Researcher: The target is a HicB family antitoxin from Vagococcus fluvialis: MELVEYVAVFQELNDQFYVFFPDLPGVETFGNSLVASKEEAEKILQDSIIDTSNIPVATNIGRFEELYPKDILSLVQAKI

The starting nanobody, numbered sequentially along its chain, is: EVQLVESGGGLVQPGGSLRLSCAASGYPLSGFSMGWYRQAPGKGREFVAAITSNGRTNYADSVKGRFTISRDNSKNTVYLQMNSLRAEDTAVYYCAAFVGRRPSFAYWGQGTQVTVSS

The predicted pose of the binder on its target:
Amino acid sequence: MELVEYVAVFQELNDQFYVFFPDLPGVETFGNSLVASKEEAEKILQDSIIDTSNIPVATNIGRFEELYPKDILSLVQAKI
Amino acid sequence: EVQLVESGGGLVQPGGSLRLSCAASGYPLSGFSMGWYRQAPGKGREFVAAITSNGRTNYADSVKGRFTISRDNSKNTVYLQMNSLRAEDTAVYYCAAFVGRRPSFAYWGQGTQVTVSS
């Protein structure tokens, strides 16, 4: 079993977390807490992987730390 | 740039209903997650409802079961159906579009006033 790993960005806006994957356009969700939003991020990442022959290249987290210096970042895994 | 225009606000009695619309121009909404927020006088702006580009919805606990967010990408519009309105729902309602590629960017409309009063 192989794993892929992508950075998720968590942006809090008035008691709500917006979650997206910068390397995966359109893969996004919301959560009412950081814990809930991390769980949603794992689910939507796994659900988004349909064609394993053309998986986008994952960007190193350090790059996104530069782009999103005020946001929470987490590495999220999915099975392929 | 995305421009968002809210409409459908007004004065309504407690227990009544309103449907808010958020029409977008300048870019198709099909690529954005969308949300409704509200701000009562003297309070901060608070979350109401959100819908992803793929139709996944989320609601604040205070409106769950009474409000429904939906989208019609063919009309480039997002809706908020508000039922069983209460005085505490009185606020300016704002539509927001979330741009996931830009840091901390959300595009906001100008707002539409909803007043729930006898």

Where do they meet?

Modeller: Mainly on target strands carrying Leu13, Tyr18, Glu28 and Phe30, bordered by loops and helices. The nanobody contributes its CDR loops and some framework, with its Arg56 forming a salt bridge to the target's Glu40. Every structure and binding outcome here is computed, not measured.

Researcher: The first round changes the nanobody's serine 33 to asparagine, in CDR1. What happens?

Modeller: Ser33 packs against the target's Tyr18 and Phe30 and hydrogen-bonds to Glu28. The mutation is predicted to be damaging. No reliable pose emerges; perhaps the larger amide crowds this spot.

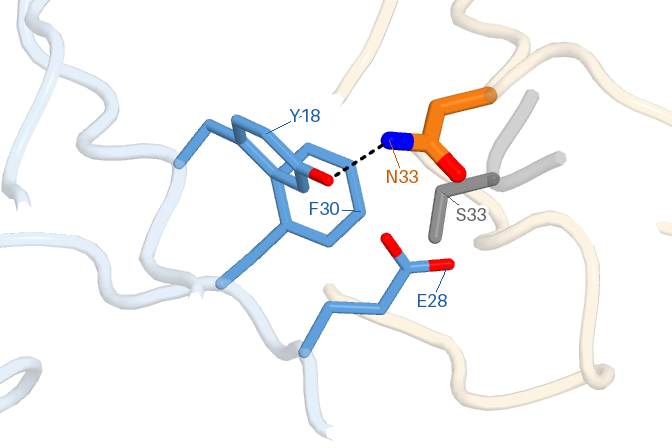
Serine 33 to asparagine beside Tyr18, Glu28 and Phe30, with the old side chain gray, the new orange and target residues blue. The close-ups each come from a single predicted structure, whose polar contacts are dashed; a bond that most other predictions lack is treated as absent in the text.

Researcher: What about threonine 52 to lysine with asparagine 58 to tyrosine, in CDR2?

Modeller: Both old residues lie against the target's Phe30; Thr52 also touches Glu28, and Asn58 hydrogen-bonds to Gln16 and Asn32. The pair is predicted to destabilize the complex. The pose is uncertain, and either bulky replacement could be responsible.

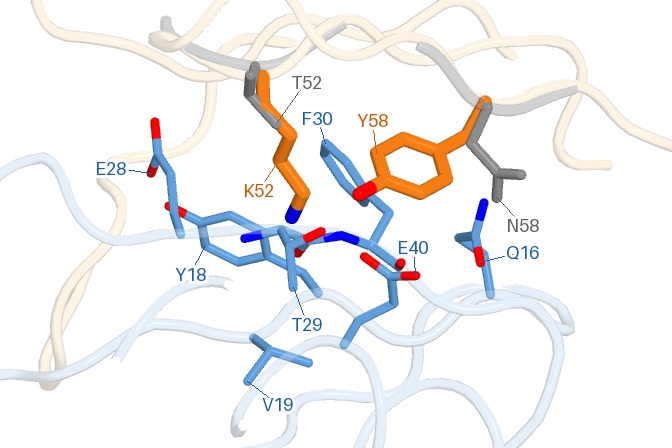
Threonine 52 to lysine and asparagine 58 to tyrosine near target Phe30, overlaid on the earlier pose.

Researcher: And serine 104 to arginine, in CDR3?

Modeller: Ser104 has no lasting target contact. The mutation is predicted to be tolerated. Arginine forms a salt bridge with the target's Asp71, but solvent may compete for that pairing. The starting sequence remains the working design.

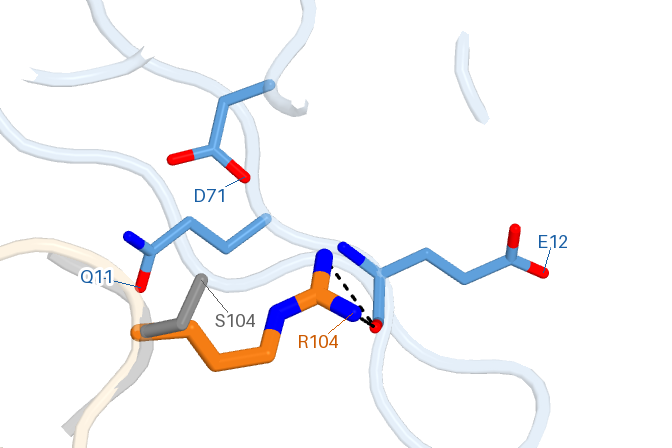
Serine 104 to arginine near target Gln11 and Asp71.

Researcher: Suppose serine 33 to asparagine comes with tyrosine 59 to leucine.

Modeller: Ser33 has the contacts described, while Tyr59 in CDR2 grazes the target's Asn32. This variant is less likely to bind, by the model, and has no dependable pose. Asn33 alone could account for that.

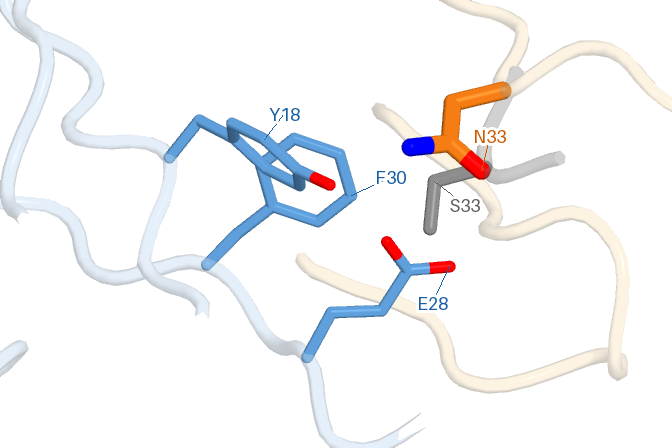
Serine 33 to asparagine beside target Tyr18, Glu28 and Phe30.

Researcher: How about serine 33 to lysine with glycine 100 to alanine?

Modeller: Ser33 bonds to the target's Glu28, and Gly100 in CDR3 brushes Tyr18, Phe20 and Tyr68. The combination is predicted to be damaging, with placement unresolved. Lysine complements glutamate in charge but may be too long here.

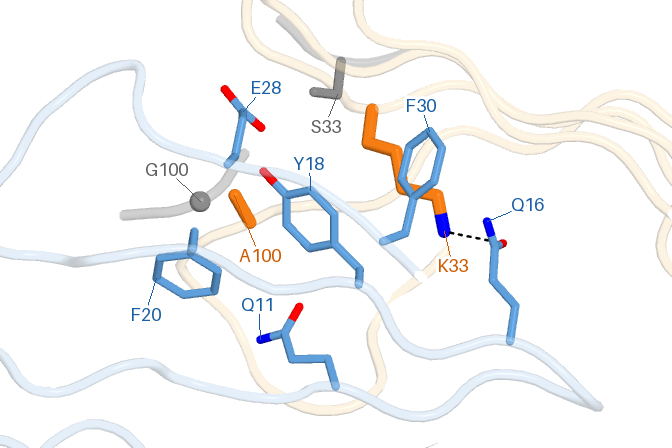
Serine 33 to lysine and glycine 100 to alanine near target Tyr18, Phe20 and Glu28.

Researcher: What does proline 103 to alanine do?

Modeller: This CDR3 proline only skims the target's Leu67. Alanine is predicted to be tolerated, though its pose is too uncertain to interpret. The working design stays.

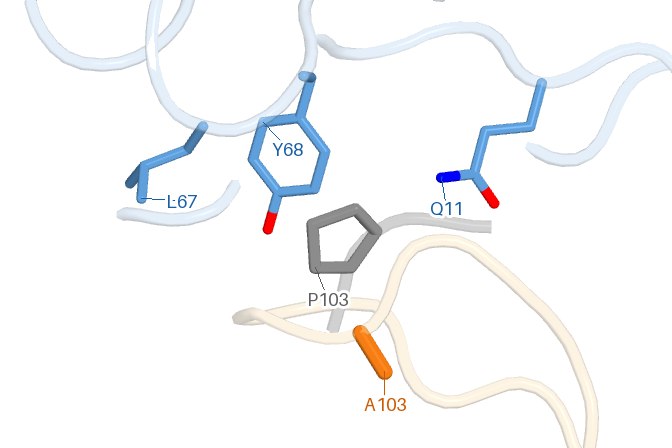
Proline 103 to alanine near target Leu67 and Tyr68.

Researcher: Next is asparagine 54 to arginine, in CDR2.

Modeller: Asn54 just reaches the target's Gly26. The mutation is predicted to stabilize the complex and enters the working design. Arg54 packs against Gly26 and hydrogen-bonds to its backbone, probably because a long donor can reach the loop's carbonyl. The nanobody's Arg56 also loses a close approach to the target's like-charged Lys43.

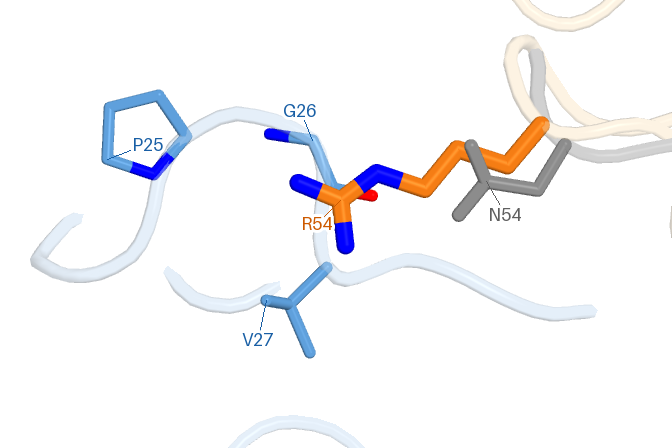
Asparagine 54 to arginine beside target Pro25 and Gly26.

Researcher: Then serine 53 to threonine with proline 103 to aspartate?

Modeller: Ser53 hydrogen-bonds to the target's Glu28 through backbone and side chain; Pro103 now lacks steady contact. The pair is predicted to be advantageous, and both carry forward. Thr53 keeps those bonds and adds packing against Glu28, plausibly through its methyl group. Asp103 makes no steady contact, but the credit cannot be divided.

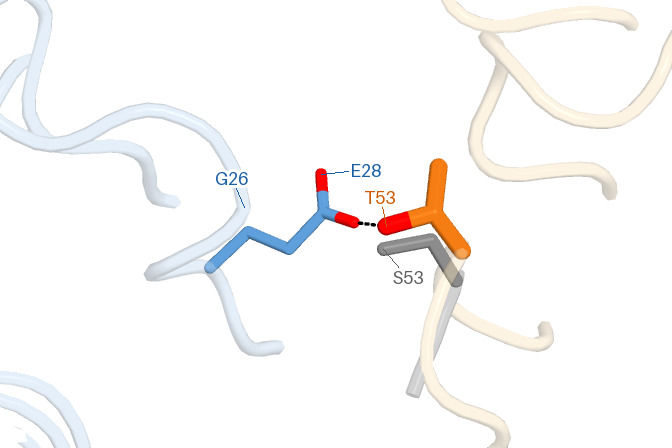
Serine 53 to threonine beside target Gly26 and Glu28.

Researcher: What of serine 33 to histidine with glycine 100 to serine?

Modeller: Ser33 still sits against the target's Tyr18, Glu28 and Phe30, and Gly100's backbone now bonds to Tyr68. The model makes this variant far less likely to bind and cannot place it reliably. Crowding at 33 would fit again, though Ser100 may contribute.

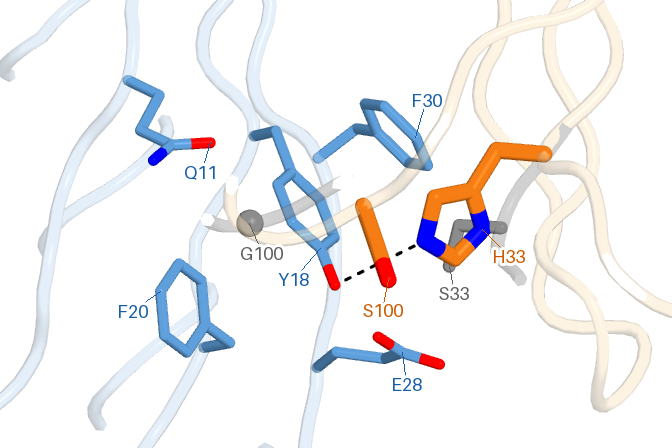
Serine 33 to histidine and glycine 100 to serine near target Tyr18, Phe20 and Phe30.

Researcher: This round combines methionine 34 to isoleucine, valine 99 to arginine, glycine 100 to proline and phenylalanine 105 to aspartate.

Modeller: Met34 is in CDR1, the rest in CDR3. Only Gly100 holds a steady contact, with the target's Tyr68. Together they are predicted to stabilize the complex, and all are kept. Pro100 trades that bond for packing on Phe20, Arg99 grazes Tyr18, and Ile34 and Asp105 make no lasting contact. The nanobody's Ser104 gains the target's Gln11, while Ser33 loses its packing on Tyr18. Proline may stiffen the loop usefully, but its effect is not isolated.

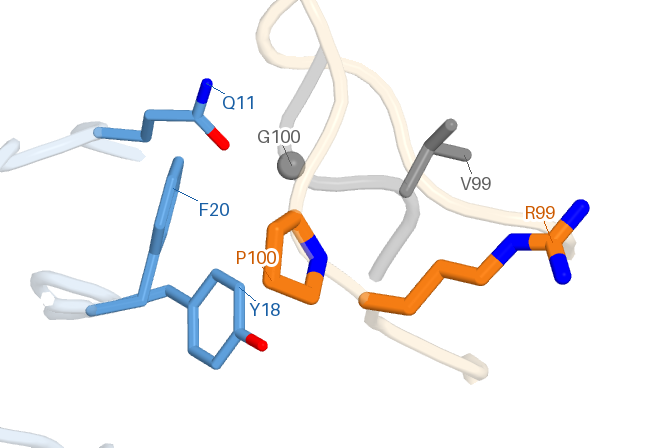
Glycine 100 to proline and valine 99 to arginine near target Tyr18 and Phe20.

Researcher: And asparagine 58 to isoleucine with alanine 106 to proline?

Modeller: Asn58 bonds to the target's Gln16 and packs on Phe30; Ala106 in CDR3 has no steady partner. This variant is more likely to bind, by the model, and becomes the working design. Ile58 keeps Phe30, Pro106 meets Leu13, and the nanobody's framework Tyr37 now bonds to Gln16. Both replacements plausibly suit their hydrophobic partners.

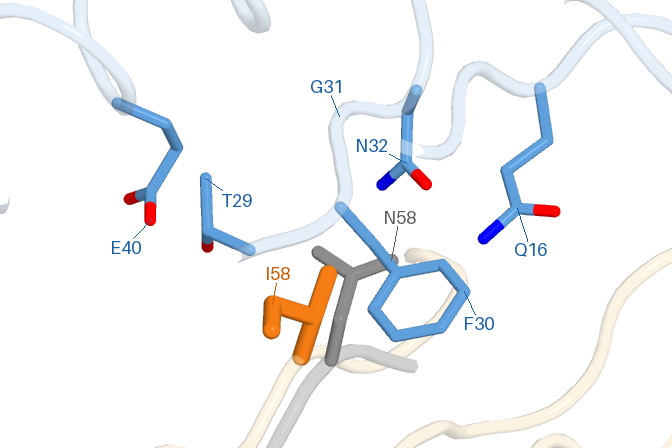
Asparagine 58 to isoleucine near target Gln16 and Phe30.

Researcher: What does serine 104 to arginine do in this background?

Modeller: Ser104 now rests against the target's Gln11. Here the mutation is predicted to be severely damaging. Arg104 again pairs with Asp71 and adds a backbone bond to Gln11, but the nanobody loses Arg101's bond to Gln11, Pro106's packing on Leu13 and Tyr37's bond to Gln16. Reaching Asp71 seems to cost contacts that the design lacked earlier.

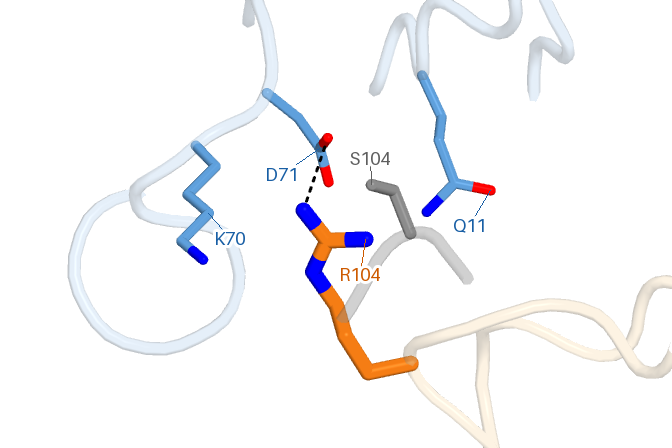
Serine 104 to arginine near target Gln11 and Asp71, with the earlier binder overlaid on the new pose.

Researcher: Consider arginine 99 to tyrosine, proline 100 to phenylalanine, arginine 101 to isoleucine and arginine 102 to glutamine.

Modeller: In order, these CDR3 residues graze the target's Tyr18, pack on Phe20, bond to Gln11 through the backbone, and brush Gln11, Leu67, Tyr68 and Asp71. The set is predicted to destabilize the complex greatly. Phe100 reaches Phe20 and Pro25, but the Gln11 bond disappears, as does Ser104's packing there. Altered loop shape or lost positive charge against an acidic target could explain it.

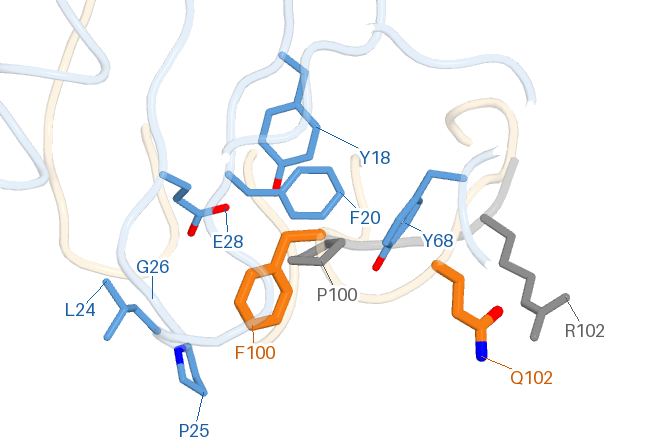
Proline 100 to phenylalanine and arginine 102 to glutamine near target Phe20, Pro25 and Tyr68.

Researcher: How about serine 33 to leucine, tyrosine 59 to leucine, arginine 99 to leucine and proline 106 to phenylalanine?

Modeller: Ser33 contacts the target's Glu28 and Phe30, Tyr59's backbone bonds to Asn32, Arg99 skims Tyr18, and Pro106 packs on Leu13. The result is far less likely to bind, by the model, with no trustworthy pose. Leu33 has no hydroxyl for Glu28, one of several possible causes.

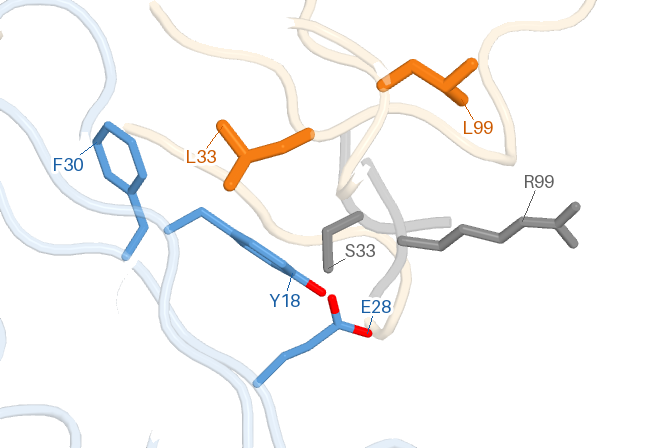
Serine 33 to leucine and arginine 99 to leucine near target Tyr18, Glu28 and Phe30.

Researcher: Suppose we revert threonine 53 to serine, arginine 54 to asparagine, isoleucine 58 to asparagine and proline 106 to alanine.

Modeller: Thr53 now only brushes the target's Gly26 and Glu28, Arg54 bonds to the Pro25 and Gly26 backbone, Ile58 covers Phe30, and Pro106 covers Leu13. Reversion is predicted to be very damaging. Ser53 bonds to Glu28 and Asn58 retains Phe30, but Asn54 and Ala106 make only glancing contacts. Losing Arg54 probably matters, given its earlier solo effect.

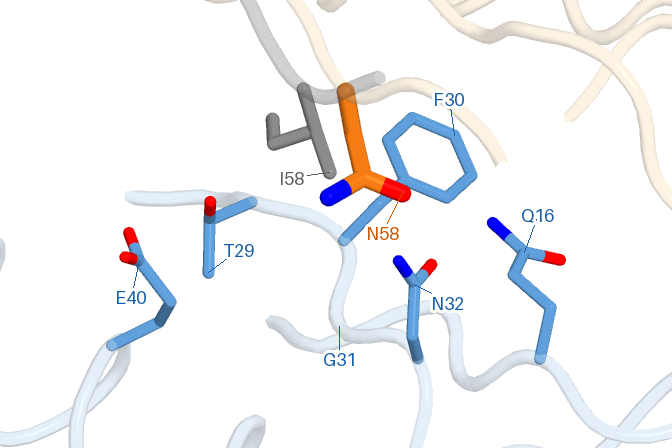
Isoleucine 58 to asparagine near target Gln16 and Phe30.

Researcher: And arginine 54 to tyrosine with phenylalanine 98 to tyrosine?

Modeller: Arg54 holds that target loop, while Phe98 in CDR3 packs against Leu13, Tyr18 and Phe30. The pair is predicted to destabilize the complex sharply, leaving the pose uncertain. Lost arginine bonds or a buried hydroxyl at 98 could be responsible.

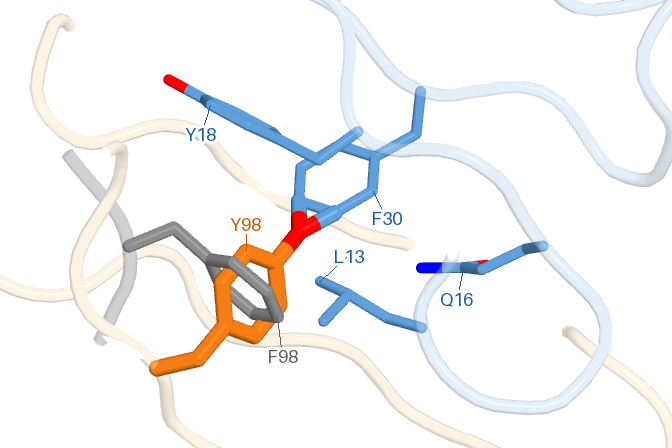
Phenylalanine 98 to tyrosine among target Leu13, Tyr18 and Phe30.

Researcher: What about threonine 53 to tyrosine alone?

Modeller: Thr53 lightly touches the target's Gly26 and Glu28. With tyrosine, the model finds binding much less likely and offers no convincing pose. Space that accepts serine or threonine may not fit a ring.

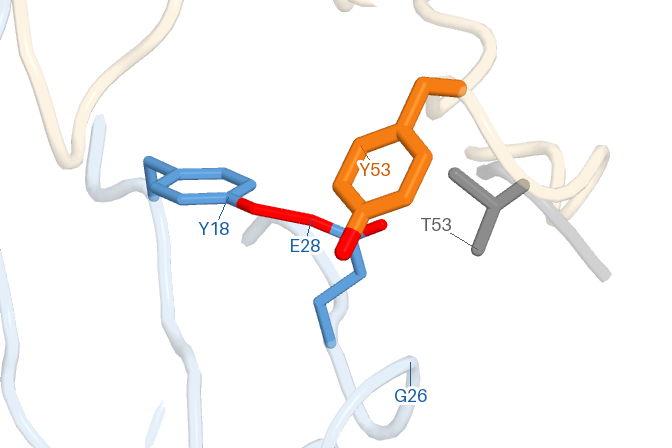
Threonine 53 to tyrosine near target Gly26 and Glu28.

Researcher: And phenylalanine 98 to valine?

Modeller: Phe98 spans the target's Leu13, Tyr18 and Phe30. The mutation is predicted to be damaging. Valine retains both aromatic partners but loses Leu13, as does the nanobody's Trp108. It seems too small to fill the patch.

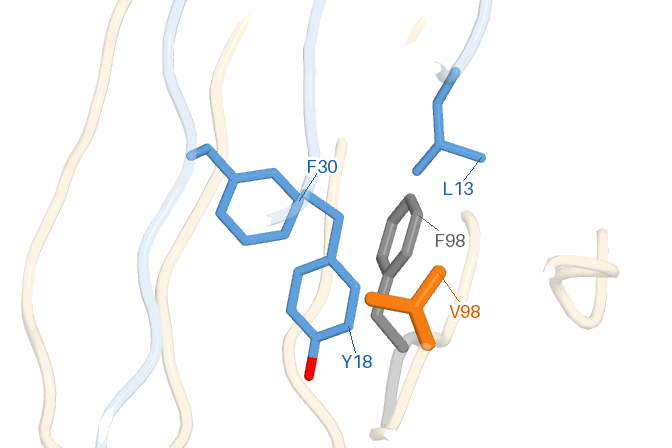
Phenylalanine 98 to valine among target Leu13, Tyr18 and Phe30.

Researcher: What of threonine 52 to tyrosine, tyrosine 59 to phenylalanine, arginine 99 to proline and serine 104 to glutamate?

Modeller: These respectively pack on the target's Phe30, bond through the backbone to Asn32, graze Tyr18 and rest on Gln11. The combination is predicted to be highly damaging. Without a reliable pose the cause is unclear, though enlarging 52 also accompanied an earlier loss.

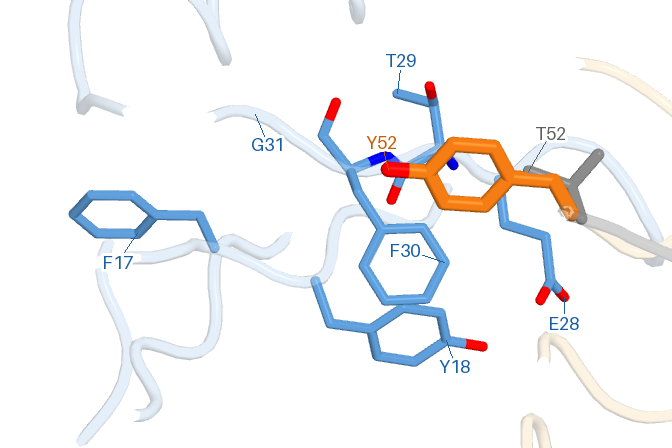
Threonine 52 to tyrosine near target Glu28 and Phe30, overlaid on the earlier pose.

Researcher: Which design comes out best?

Modeller: The working design that gained Ile58 and Pro106. It has a confidently modelled interface and is far more likely to bind than the start, by the model: EVQLVESGGGLVQPGGSLRLSCAASGYPLSGFSIGWYRQAPGKGREFVAAITTRGRTIYADSVKGRFTISRDNSKNTVYLQMNSLRAEDTAVYYCAAFRPRRDSDPYWGQGTQVTVSS

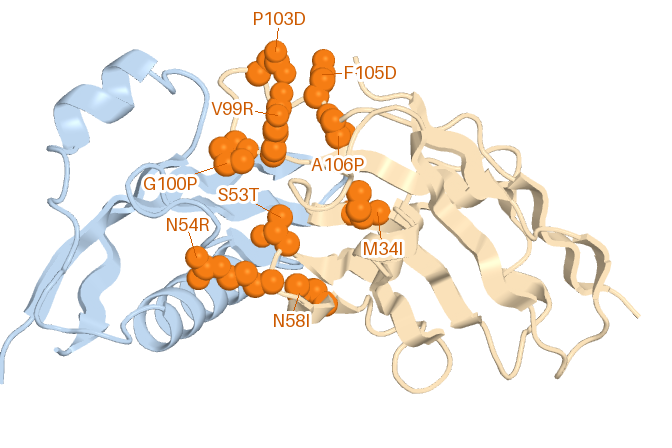
The final complex, with the target pale blue, the binder pale orange and side chains differing from the start as orange spheres.

Researcher: So what does this target want?

Modeller: The predictions favor hydrophobic cover for its Leu13, Tyr18 and Phe30, centred on the nanobody's Phe98 and flanked by Ile58, Pro106 and Trp108. They favor small hydroxyl-bearing residues at binder positions 33, 52 and 53, and Arg54 reaching the target's Pro25 and Gly26 backbone. The binder's Arg56 pairs with the target's Glu40, and Pro100 meets Phe20, though neither is tested alone. The predictions argue against enlarging 33 or 52, a ring at 53, shrinking 98, and an arginine at 104 that gains a salt bridge at the expense of established contacts.